# Editing an antibody Fv against a putative pterin-4-alpha-carbinolamine dehydratase

The target was a putative pterin-4-alpha-carbinolamine dehydratase from Pseudomonadaceae.

Target sequence, whose residues carry no prefix: MSDAQPSQVQAAAAEESRVSDEELTTLLEQIPDWNIRVRNGVKQLEKVYGFKDFKQALNFVNAVGGMAEKANHHPALLLEWGQVTVTWWSHEIKGLHPRDFQLASRTDELSK

Starting Fv, with the heavy (H:) and light (L:) chains each numbered sequentially: VH: EVQLLESGGGLVQPGGSLRLSCAASGFTFSDYTMSWVRQAPGKGLEWVSAIYGDGSTSYYADSVKGRFTISRDNSKNTLYLQMNSLRDEDTAVYYCAKLGDWALGTDGDDWGQGTLVTVSS VL: DIQMTQSPSSLSASVGDRVTITCQASQDIFKFLNWYQQRPGKAPKLLIFEADKLQTGVPSRFSGSGSGTDFTFTISSLQPEDIATYYCQQDFEYPFTFGQGTKLEIK

Backbone model:
């Protein structure tokens, strides 16, 4: 008989997979214009990008979408006239993984 | 060093089946999307199928959809292509490929040397 | 599906020449474009990824440029070992389609 419930084992594994507070500081230095947001107890990486008009913002959304499909890791994208909000996090662990920081960095490269 | 070694090719009659294997080493197999690409004799390259690192999602070219199944065993570092209902036009060298990881920004794709499948009466 | 069209289908050039091959995508693929070299009887070899990034170990005479729908592959000074067929491939959306190839020969 197991000493722990399956949900407790899954929660412990997810906690171990998430970046630590020490790692978070180091990883954020690589993406200084990104912010940590907490929604429903889940840490997320978020940045708002500005554009001249809606067409350019939509174009950026599509570029990020292509990258997400190739990486098999998908962000939240909020498209508004002249503005895109990009939010990266890892759904399976309900938090941040080093890959979220890598993709945030690559998202910045796509905006240039 | 990334190494990809295809096997399982051979001669088969139309309507027959084959299973291709690709043994992978030199990288963390489960982190990478893998694909199959083929080339008919004297022809260009044709993308066939891909599967995500965790095995969750697979994609197929229309020419093989419903007949071919891509799969992977991450405990064995092995990629598979099950080919059913084979046709003459499936005759090709089949290459295994490891897709580059766009998130890491490192080198691009790596390919094996291929295995020949011949579908002939 | 995204169609990839290469030009020219074949070309002959002399050692030392600058060689240019173009690839056009049927829709915006941003910089999600690869260039492959395939020597006769050999497996394809990646030369350029993300439109303009040189794969490790590839000689600097090879380069790529472009974004959106129009892409260019250049050999700055053709060498005898560059005899091959060259392919572009988009990796923006599945299926990751290839161009039809450009056969390069030495005069």
């Amino acid at each position: 008989m197991s000493d722990a419930q399956p949900s407790q084992v899954q929660a412990a594994a997810a906690e171990e997979s998430r970046v630590s507070d020490e790692e978070l500081t180091t990883l954020l230095e690589q993406i200084p214009d990104w912010n940590i947001r907490v929604r429903n107890g889940v840490k997320q990486l978020e940045k708002v990008y500005g554009f001249k008009d809606f067409k350019q913002a939509l174009n950026f959304v599509n570029a990020v979408g292509g990258m997400a499909e190739k990486a098999n890791h998908h962000p939240a994208l909020l498209l508004e006239w002249g503005q895109v909000t990009v939010t990266w996090w890892s759904h399976e662990i309900k938090g941040l993984h080093p890959r979220d920081f890598q993709l945030a960095s690559r998202t910045d490269e796509l905006s240039k | 060093e990334v190494q990809l070694l295809e096997s399982g090719g051979g001669l088969v009659q139309p309507g027959g089946s084959l299973r291709l294997s690709c043994a992978a080493s030199g990288f963390t197999f489960s982190d990478y999307t893998m694909s199959w690409v083929r080339q008919a004799p004297g022809k260009g390259l044709e993308w066939v199928s891909a599967i995500y690192g965790d095995g969750s999602t697979s994609y197929y070219a229309d020419s093989v959809k419903g007949r071919f199944t891509i799969s992977r065993d991450n405990s064995k570092n092995t990629l598979y292509l099950q080919m059913n209902s084979l046709r003459d036009e499936d005759t090709a060298v089949y290459y295994c490929a490891k897709l580059g990881d766009w998130a890491l920004g490192t080198d691009g794709d790596d390919w094996g040397q291929g295995t020949l499948v011949t579908v002939s009466s | 599906d995204i169609q990839m069209t290469q030009s020219p289908s074949s070309l002959s050039a002399s050692v030392g020449d600058r060689v240019t091959i173009t690839c056009q995508a049927s829709q915006d693929i941003f910089k999600f474009l690869n260039w492959y070299q395939q020597r006769p009887g050999k497996a394809p070899k990646l030369l350029i990824f993300e439109a303009d990034k040189l794969q490790t170990g590839v000689p600097s005479r090879f380069s790529g440029s472009g974004s959106g729908t129009d892409f260019t592959f250049t050999i700055s000074s053709l060498q005898p070992e560059d005899i091959a067929t060259y392919y572009c491939q988009q990796d923006f959306e599945y299926p990751f389609t290839f161009g039809q190839g450009t056969k390069l020969e030495i005069k």

All structures and binding outcomes described here were computed, not measured.

## The heavy-chain loops

With the first edit, H:D31N, the binder was predicted to grip the target about as well as before. This CDR-H1 position made no steady contact as either aspartate or asparagine, which probably explains why removing its charge mattered little. The starting Fv remained the parent, the best design so far and the basis for the next.

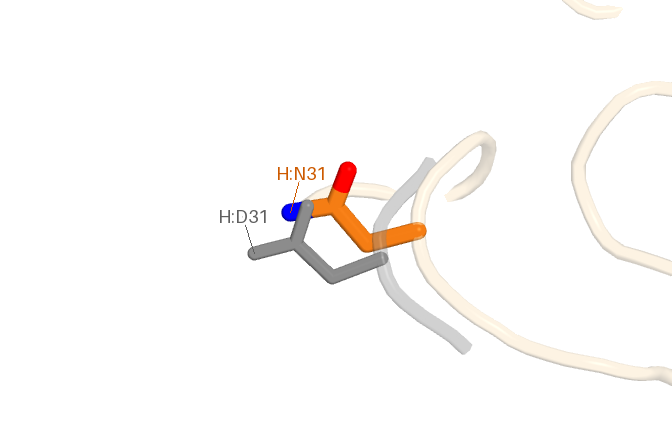
H:D31N, with the old side chain in gray and the new in orange; target residues, blue in close-ups, are too distant to appear here. Throughout, dashed lines are the polar contacts of just the one model drawn; the text goes by what most predictions agree on, which may be fewer bonds.

The H:W102P design probably bound more strongly, according to the prediction, and became the parent. In CDR-H3, tryptophan had rested against the target's M67, K70 and R106, with a backbone hydrogen bond to R106. Proline kept M67 and K70 and added A71, although the hydrogen bond was absent from this model. Its compact ring restricts the backbone and may have held the loop in a shape that suited the target helix.

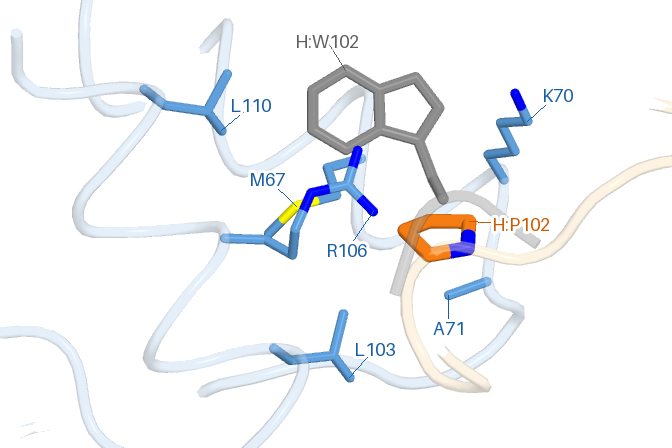
H:W102P beside target M67, K70, A71 and R106.

Under H:Y52F/H:P102W, interaction with the target was predicted to be disfavoured. In CDR-H2, phenylalanine still lay against N72, but without the tyrosine hydroxyl it lost the hydrogen bonds to the side chain and backbone of E69. Tryptophan at H:102 exchanged M67 and A71 for contact with R106, and H:D101 gained a salt bridge to R99. These gains apparently did not cover the losses, though the cost could not be assigned to either edit. Neither was kept.

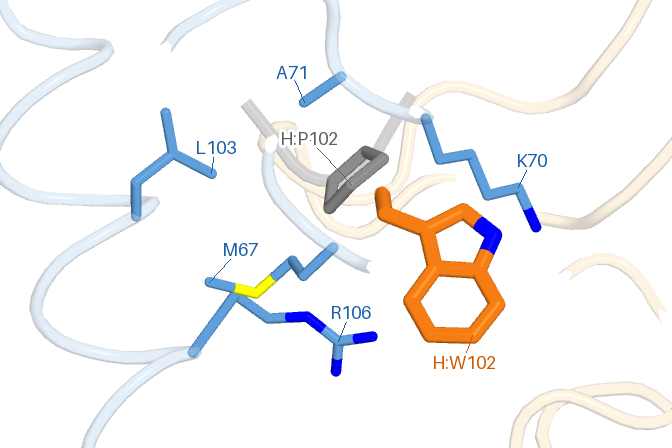
The H:P102W edit of this pair, with target M67, K70, A71 and R106.

H:Y59V/H:P102L greatly weakened the computed affinity. H:Y59 in CDR-H2 had only grazed E69 in the parent, and valine made no steady contact. Leucine at H:102 retained K70 but lost M67 and A71, while H:Y52 lost its hydrogen bond to the E69 backbone. Both loops thus gave up contacts, and either edit could have been responsible.

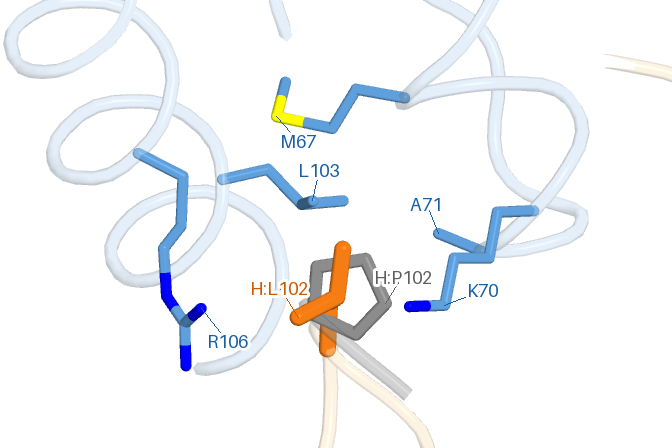
The H:P102L edit of this pair, with target M67, K70 and A71.

Modelled in complex with the target, H:P102N seemed a far weaker binder. Where proline had sat against M67, K70 and A71, asparagine merely brushed K70, A71 and R106, and the binder shifted on the target. A polar amide on a freer backbone was probably a poor substitute for a rigid, nonpolar ring. The parent kept its proline.

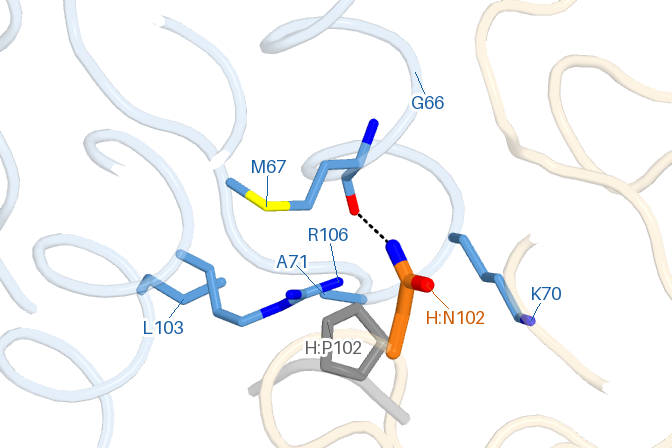
H:P102N among target M67, K70, A71 and R106.

## The light-chain loops and CDR-H3

With L:D91N/L:F92L, the binder was predicted to hold the target far less well. In the parent's CDR-L3, L:D91 lay against K70 and formed a salt bridge with it, while L:F92 covered N62 and G66. The edits removed a negative charge and a flat ring of the kind that can lie close to a helix at a glycine. The design could not be placed confidently on the target, so its contacts were unknown, and it was dropped.

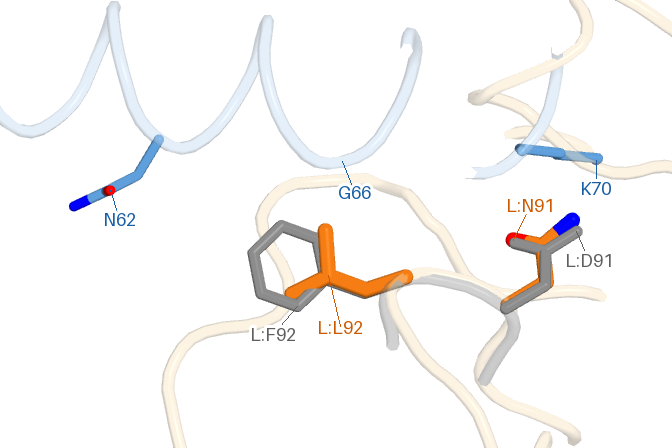
L:D91N/L:F92L laid onto the parent's pose, with target N62, G66 and K70.

The H:L99D/L:D28E design was expected to bind more strongly, and both edits were carried forward. The first put an acid in place of a hydrophobic residue in CDR-H3, and the second lengthened an acid in CDR-L1. Neither position touched the target steadily before or after, so their contacts did not explain the gain. An indirect effect on loop shape or overall charge was possible, but neither edit was tested alone.

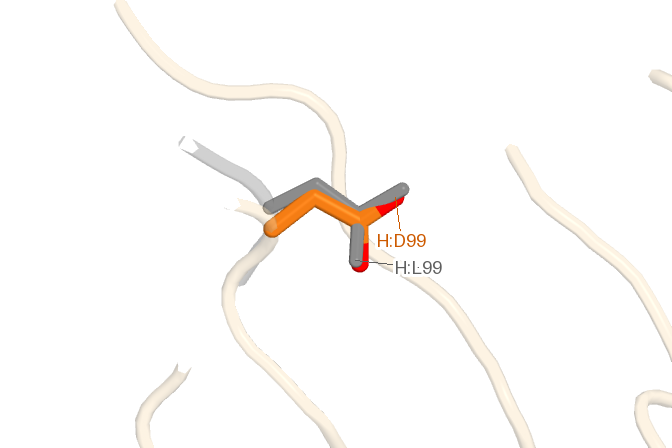
The H:L99D edit of this pair, with no target residue near enough to draw.

Under L:F30L, the modelled interaction was strongly disfavoured. The CDR-L1 phenylalanine had spanned N59, N62 and A63, about one turn of target helix, whereas leucine reached only A63. Both side chains are hydrophobic, so the loss suggested that the shape of a flat ring mattered more here than nonpolar character alone. The edit was discarded.

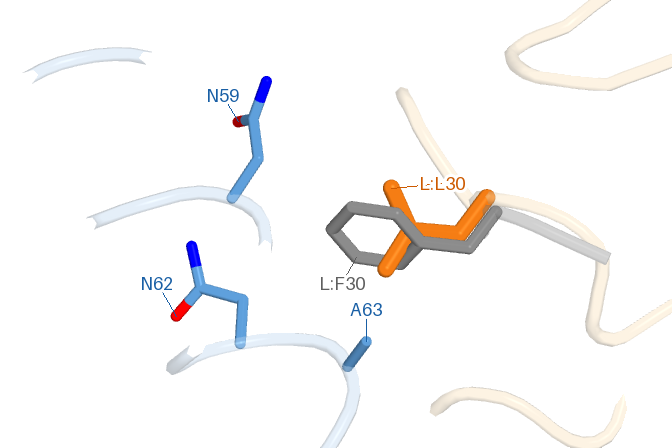
L:F30L facing target N59, N62 and A63.

H:A103L sharply lowered the predicted affinity and was set aside. This CDR-H3 alanine nestled against the target's R99 and L103, and leucine met the same residues, so the contacts alone did not account for the result. One plausible reading was that the space suited a methyl group and took a larger, branched side chain only with strain.

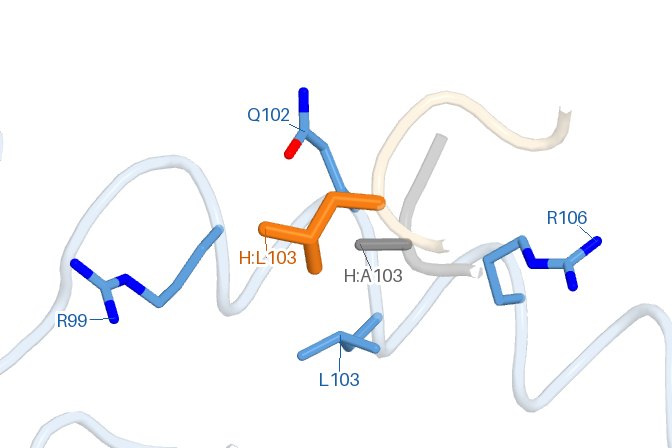
H:A103L beside target R99, Q102, L103 and R106.

H:P102W, modelled this time as a single edit, appeared to be a much weaker binder. In the current parent, proline touched M67, K70 and A71 and also made the backbone hydrogen bond to R106. Tryptophan preserved that bond and leaned on M67, K70 and R106, but lost A71. Its greater surface apparently could not replace the fit near A71 or the backbone restraint of proline, which stayed.

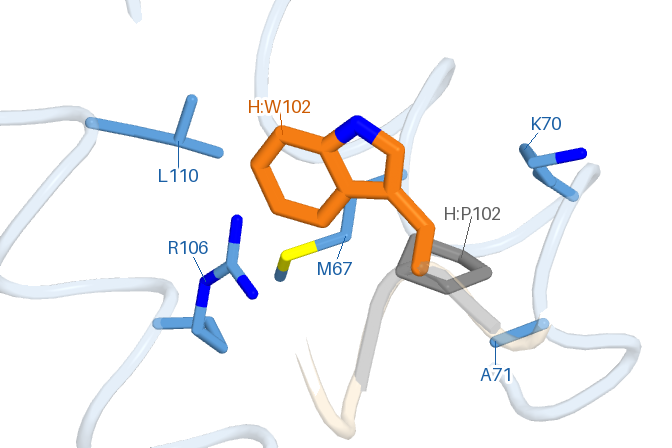
H:P102W with target M67, K70, A71, R106 and L110.

With L:F32Y/L:F92L, the predicted grip on the target was far worse. L:F32 in CDR-L1 had lain against A63 and M67. Tyrosine kept A63 and hydrogen-bonded to its backbone, but lost M67. Leucine at L:92 only skimmed N62 and G66, which phenylalanine had covered, so the new hydrogen bond came alongside poorer packing. L:F92L had now appeared in two rejected pairs, which made it a suspect without isolating its effect.

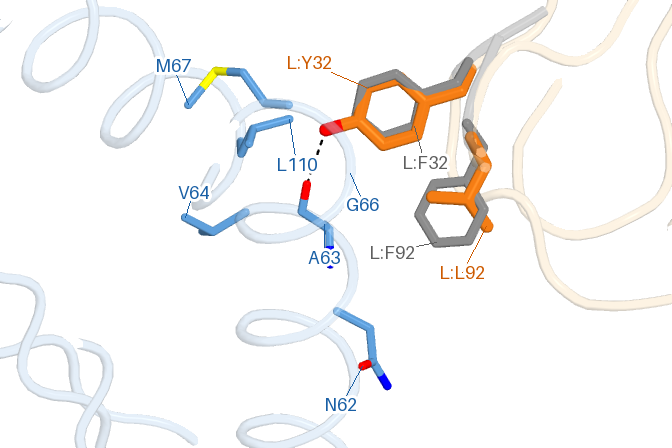
L:F32Y/L:F92L along target N62, A63, G66 and M67.

## Charged contacts and the packing around them

The H:D101Y/L:E50S design probably bound far less strongly, as judged by the prediction. In the parent, H:D101 of CDR-H3 formed a salt bridge with R99, and L:E50 of CDR-L2 formed one with R106 while lying near the like-charged E109. Removing both acids plausibly cost more than any relief of repulsion could repay. No reliable placement on the target emerged, so the new side chains could not be assessed, and the parent stood.

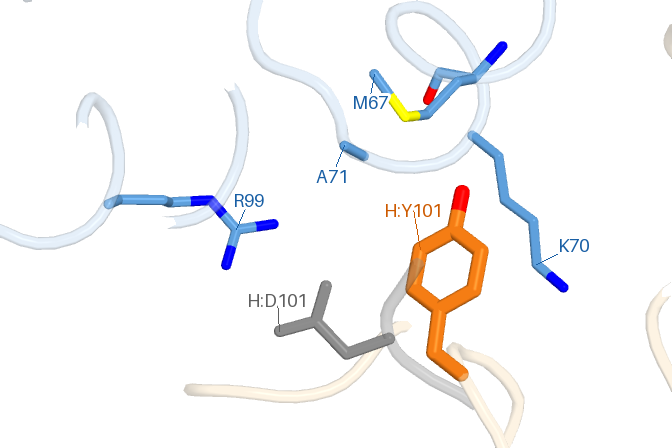
The H:D101Y edit laid onto the parent's pose, with target M67, K70, A71 and R99.

Under L:D91W, the computed interaction was essentially unaffected. Aspartate had offered K70 both packing and a salt bridge, whereas tryptophan offered packing alone. A broad indole against the long lysine side chain may have made up for the lost charge pair. An acid was thus apparently not essential here, but without a gain the parent kept L:D91.

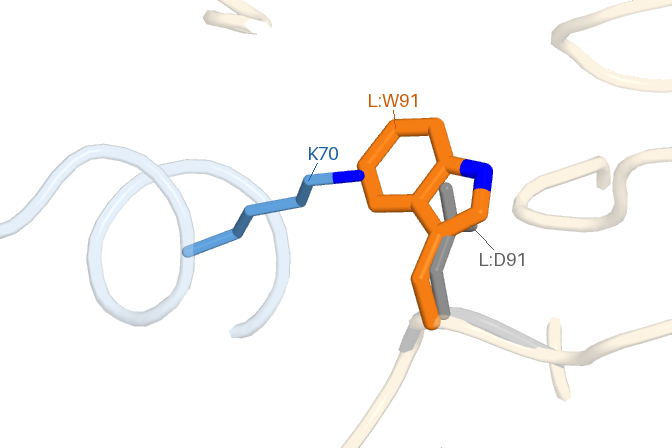
L:D91W next to target K70.

H:P102L, made on its own, greatly reduced the predicted affinity. Leucine held on to K70 but lost M67, A71 and the backbone hydrogen bond to R106. The effect reached the light chain, where L:F32 parted from A63. Since leucine is also nonpolar, the value of the retained proline seemed to lie in its geometry more than in hydrophobicity.

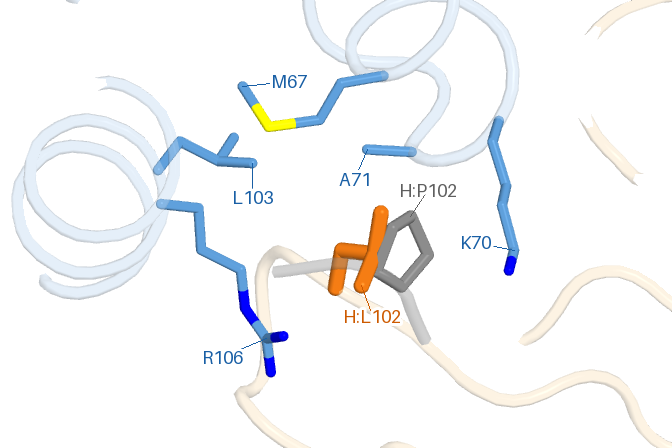
H:P102L among target M67, K70, A71 and R106.

In the modelled complex, L:F30H seemed a stronger binder, and it became the parent. Histidine kept the phenylalanine's contacts with N59 and A63 but not N62, so added contact did not explain the gain. Its flat ring still reached N59, as leucine had not, and its greater polarity may have suited an asparagine-lined surface. A planar, partly polar side chain was a preference consistent with all three residues tried.

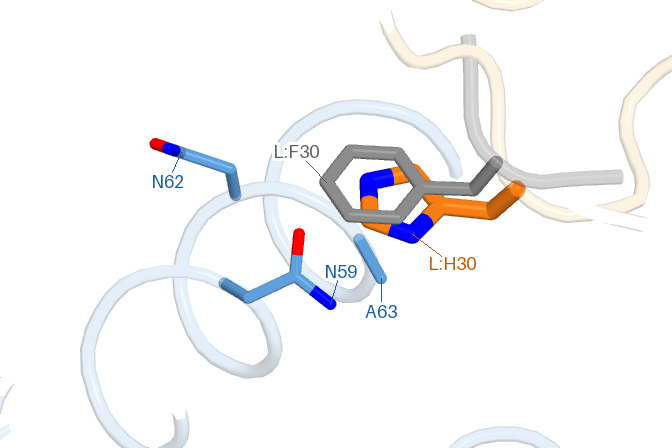
L:F30H facing target N59, N62 and A63.

With H:D101W, the binder was expected to grip the target much less well. The salt bridge to R99 disappeared, and tryptophan settled against the target's M67, K70, A71 and L103. Meanwhile H:P102 lost K70 and its hydrogen bond to R106, and L:Y94 lost E69. The bulky ring appeared to win its contacts at the expense of existing ones, and it was not kept.

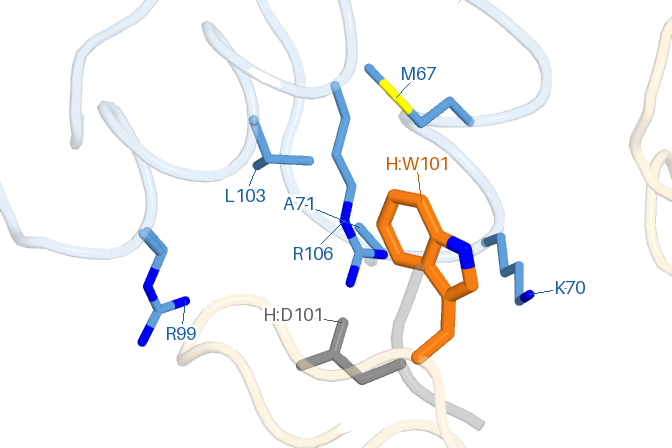
H:D101W with target M67, K70, A71, R99 and L103.

The H:D101T design was predicted to bind less strongly. Threonine touched A71 and could not form the salt bridge to R99. Contacts changed along the loop: H:P102 lost K70 and A71, H:A103 traded R99 for M67, and H:L104 gained A71 and R99. A small and a large neutral replacement had both fallen short, suggesting that the charge of H:D101 helped position CDR-H3. The aspartate stayed.

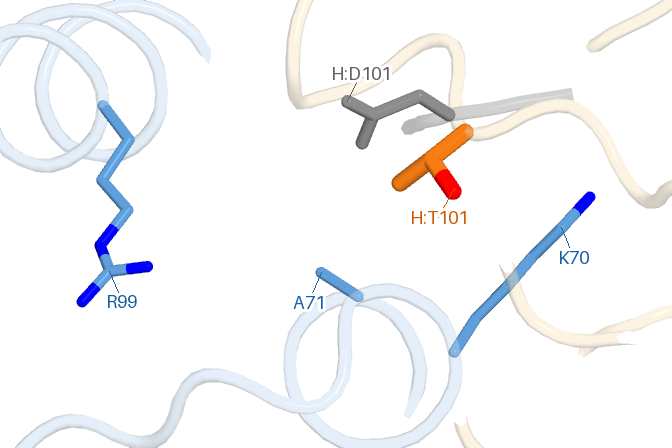
H:D101T beside target K70, A71 and R99.

Under H:P102D/L:K53N, binding was predicted to be heavily disfavoured. Aspartate at H:102 lay against R106 and formed a salt bridge with it, but left K70 and A71. In CDR-L2, L:K53 had paired with E109 while sitting near the like-charged R106, and asparagine made no steady contact. The H:D101 bridge to R99 and the L:Y94 contact with E69 also vanished. The new charge pair apparently could not offset these losses, and neither edit was kept.

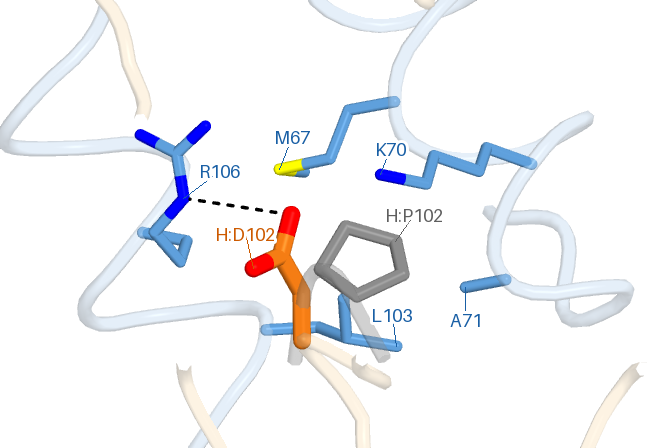
The H:P102D edit of this pair, with target K70, A71 and R106.

## The whole interface

The best design carried H:L99D/H:W102P/L:D28E/L:F30H. It was predicted to bind far better than the starting Fv, and its interface was modelled with confidence.

Final sequence: VH: EVQLLESGGGLVQPGGSLRLSCAASGFTFSDYTMSWVRQAPGKGLEWVSAIYGDGSTSYYADSVKGRFTISRDNSKNTLYLQMNSLRDEDTAVYYCAKDGDPALGTDGDDWGQGTLVTVSS VL: DIQMTQSPSSLSASVGDRVTITCQASQEIHKFLNWYQQRPGKAPKLLIFEADKLQTGVPSRFSGSGSGTDFTFTISSLQPEDIATYYCQQDFEYPFTFGQGTKLEIK

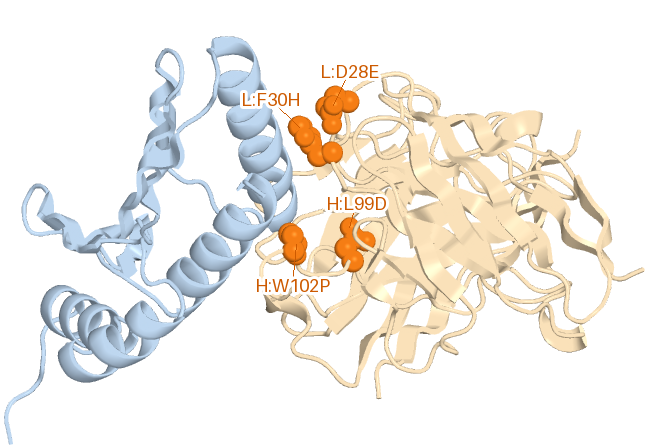
The final complex, with the target in pale blue, the binder in pale orange and the side chains that differ from the start as orange spheres.

On this largely helical site, the predictions favoured a CDR-H3 with aspartate at H:101 to pair with R99, proline at H:102 to fit against K70 and A71 and accept a backbone hydrogen bond from R106, and a small alanine at H:103 against the target's R99 and L103. In the light chain they favoured flat rings: histidine at L:30 over N59 and A63 and, on the evidence of paired edits only, phenylalanines at L:32 against A63, M67 and L110 and at L:92 against N62 and G66.

Around this core, the favoured design kept hydrogen bonds from H:Y52 and H:Y59 to E69, and salt bridges from L:E50 to R106 and from L:K53 to E109, although none of these binder positions was edited alone. L:Y94 rested on E69 and L:F96 on K70, while L:91 could meet K70 about equally well with aspartate or tryptophan.

The predictions argued against tryptophan, leucine or asparagine at H:102, loss of the acid at H:101, added bulk at H:103 and leucine in place of the ring at L:30. More broadly, they did not favour a new hydrogen bond, salt bridge or large hydrophobic contact when it came with the loss of close packing along the target helix.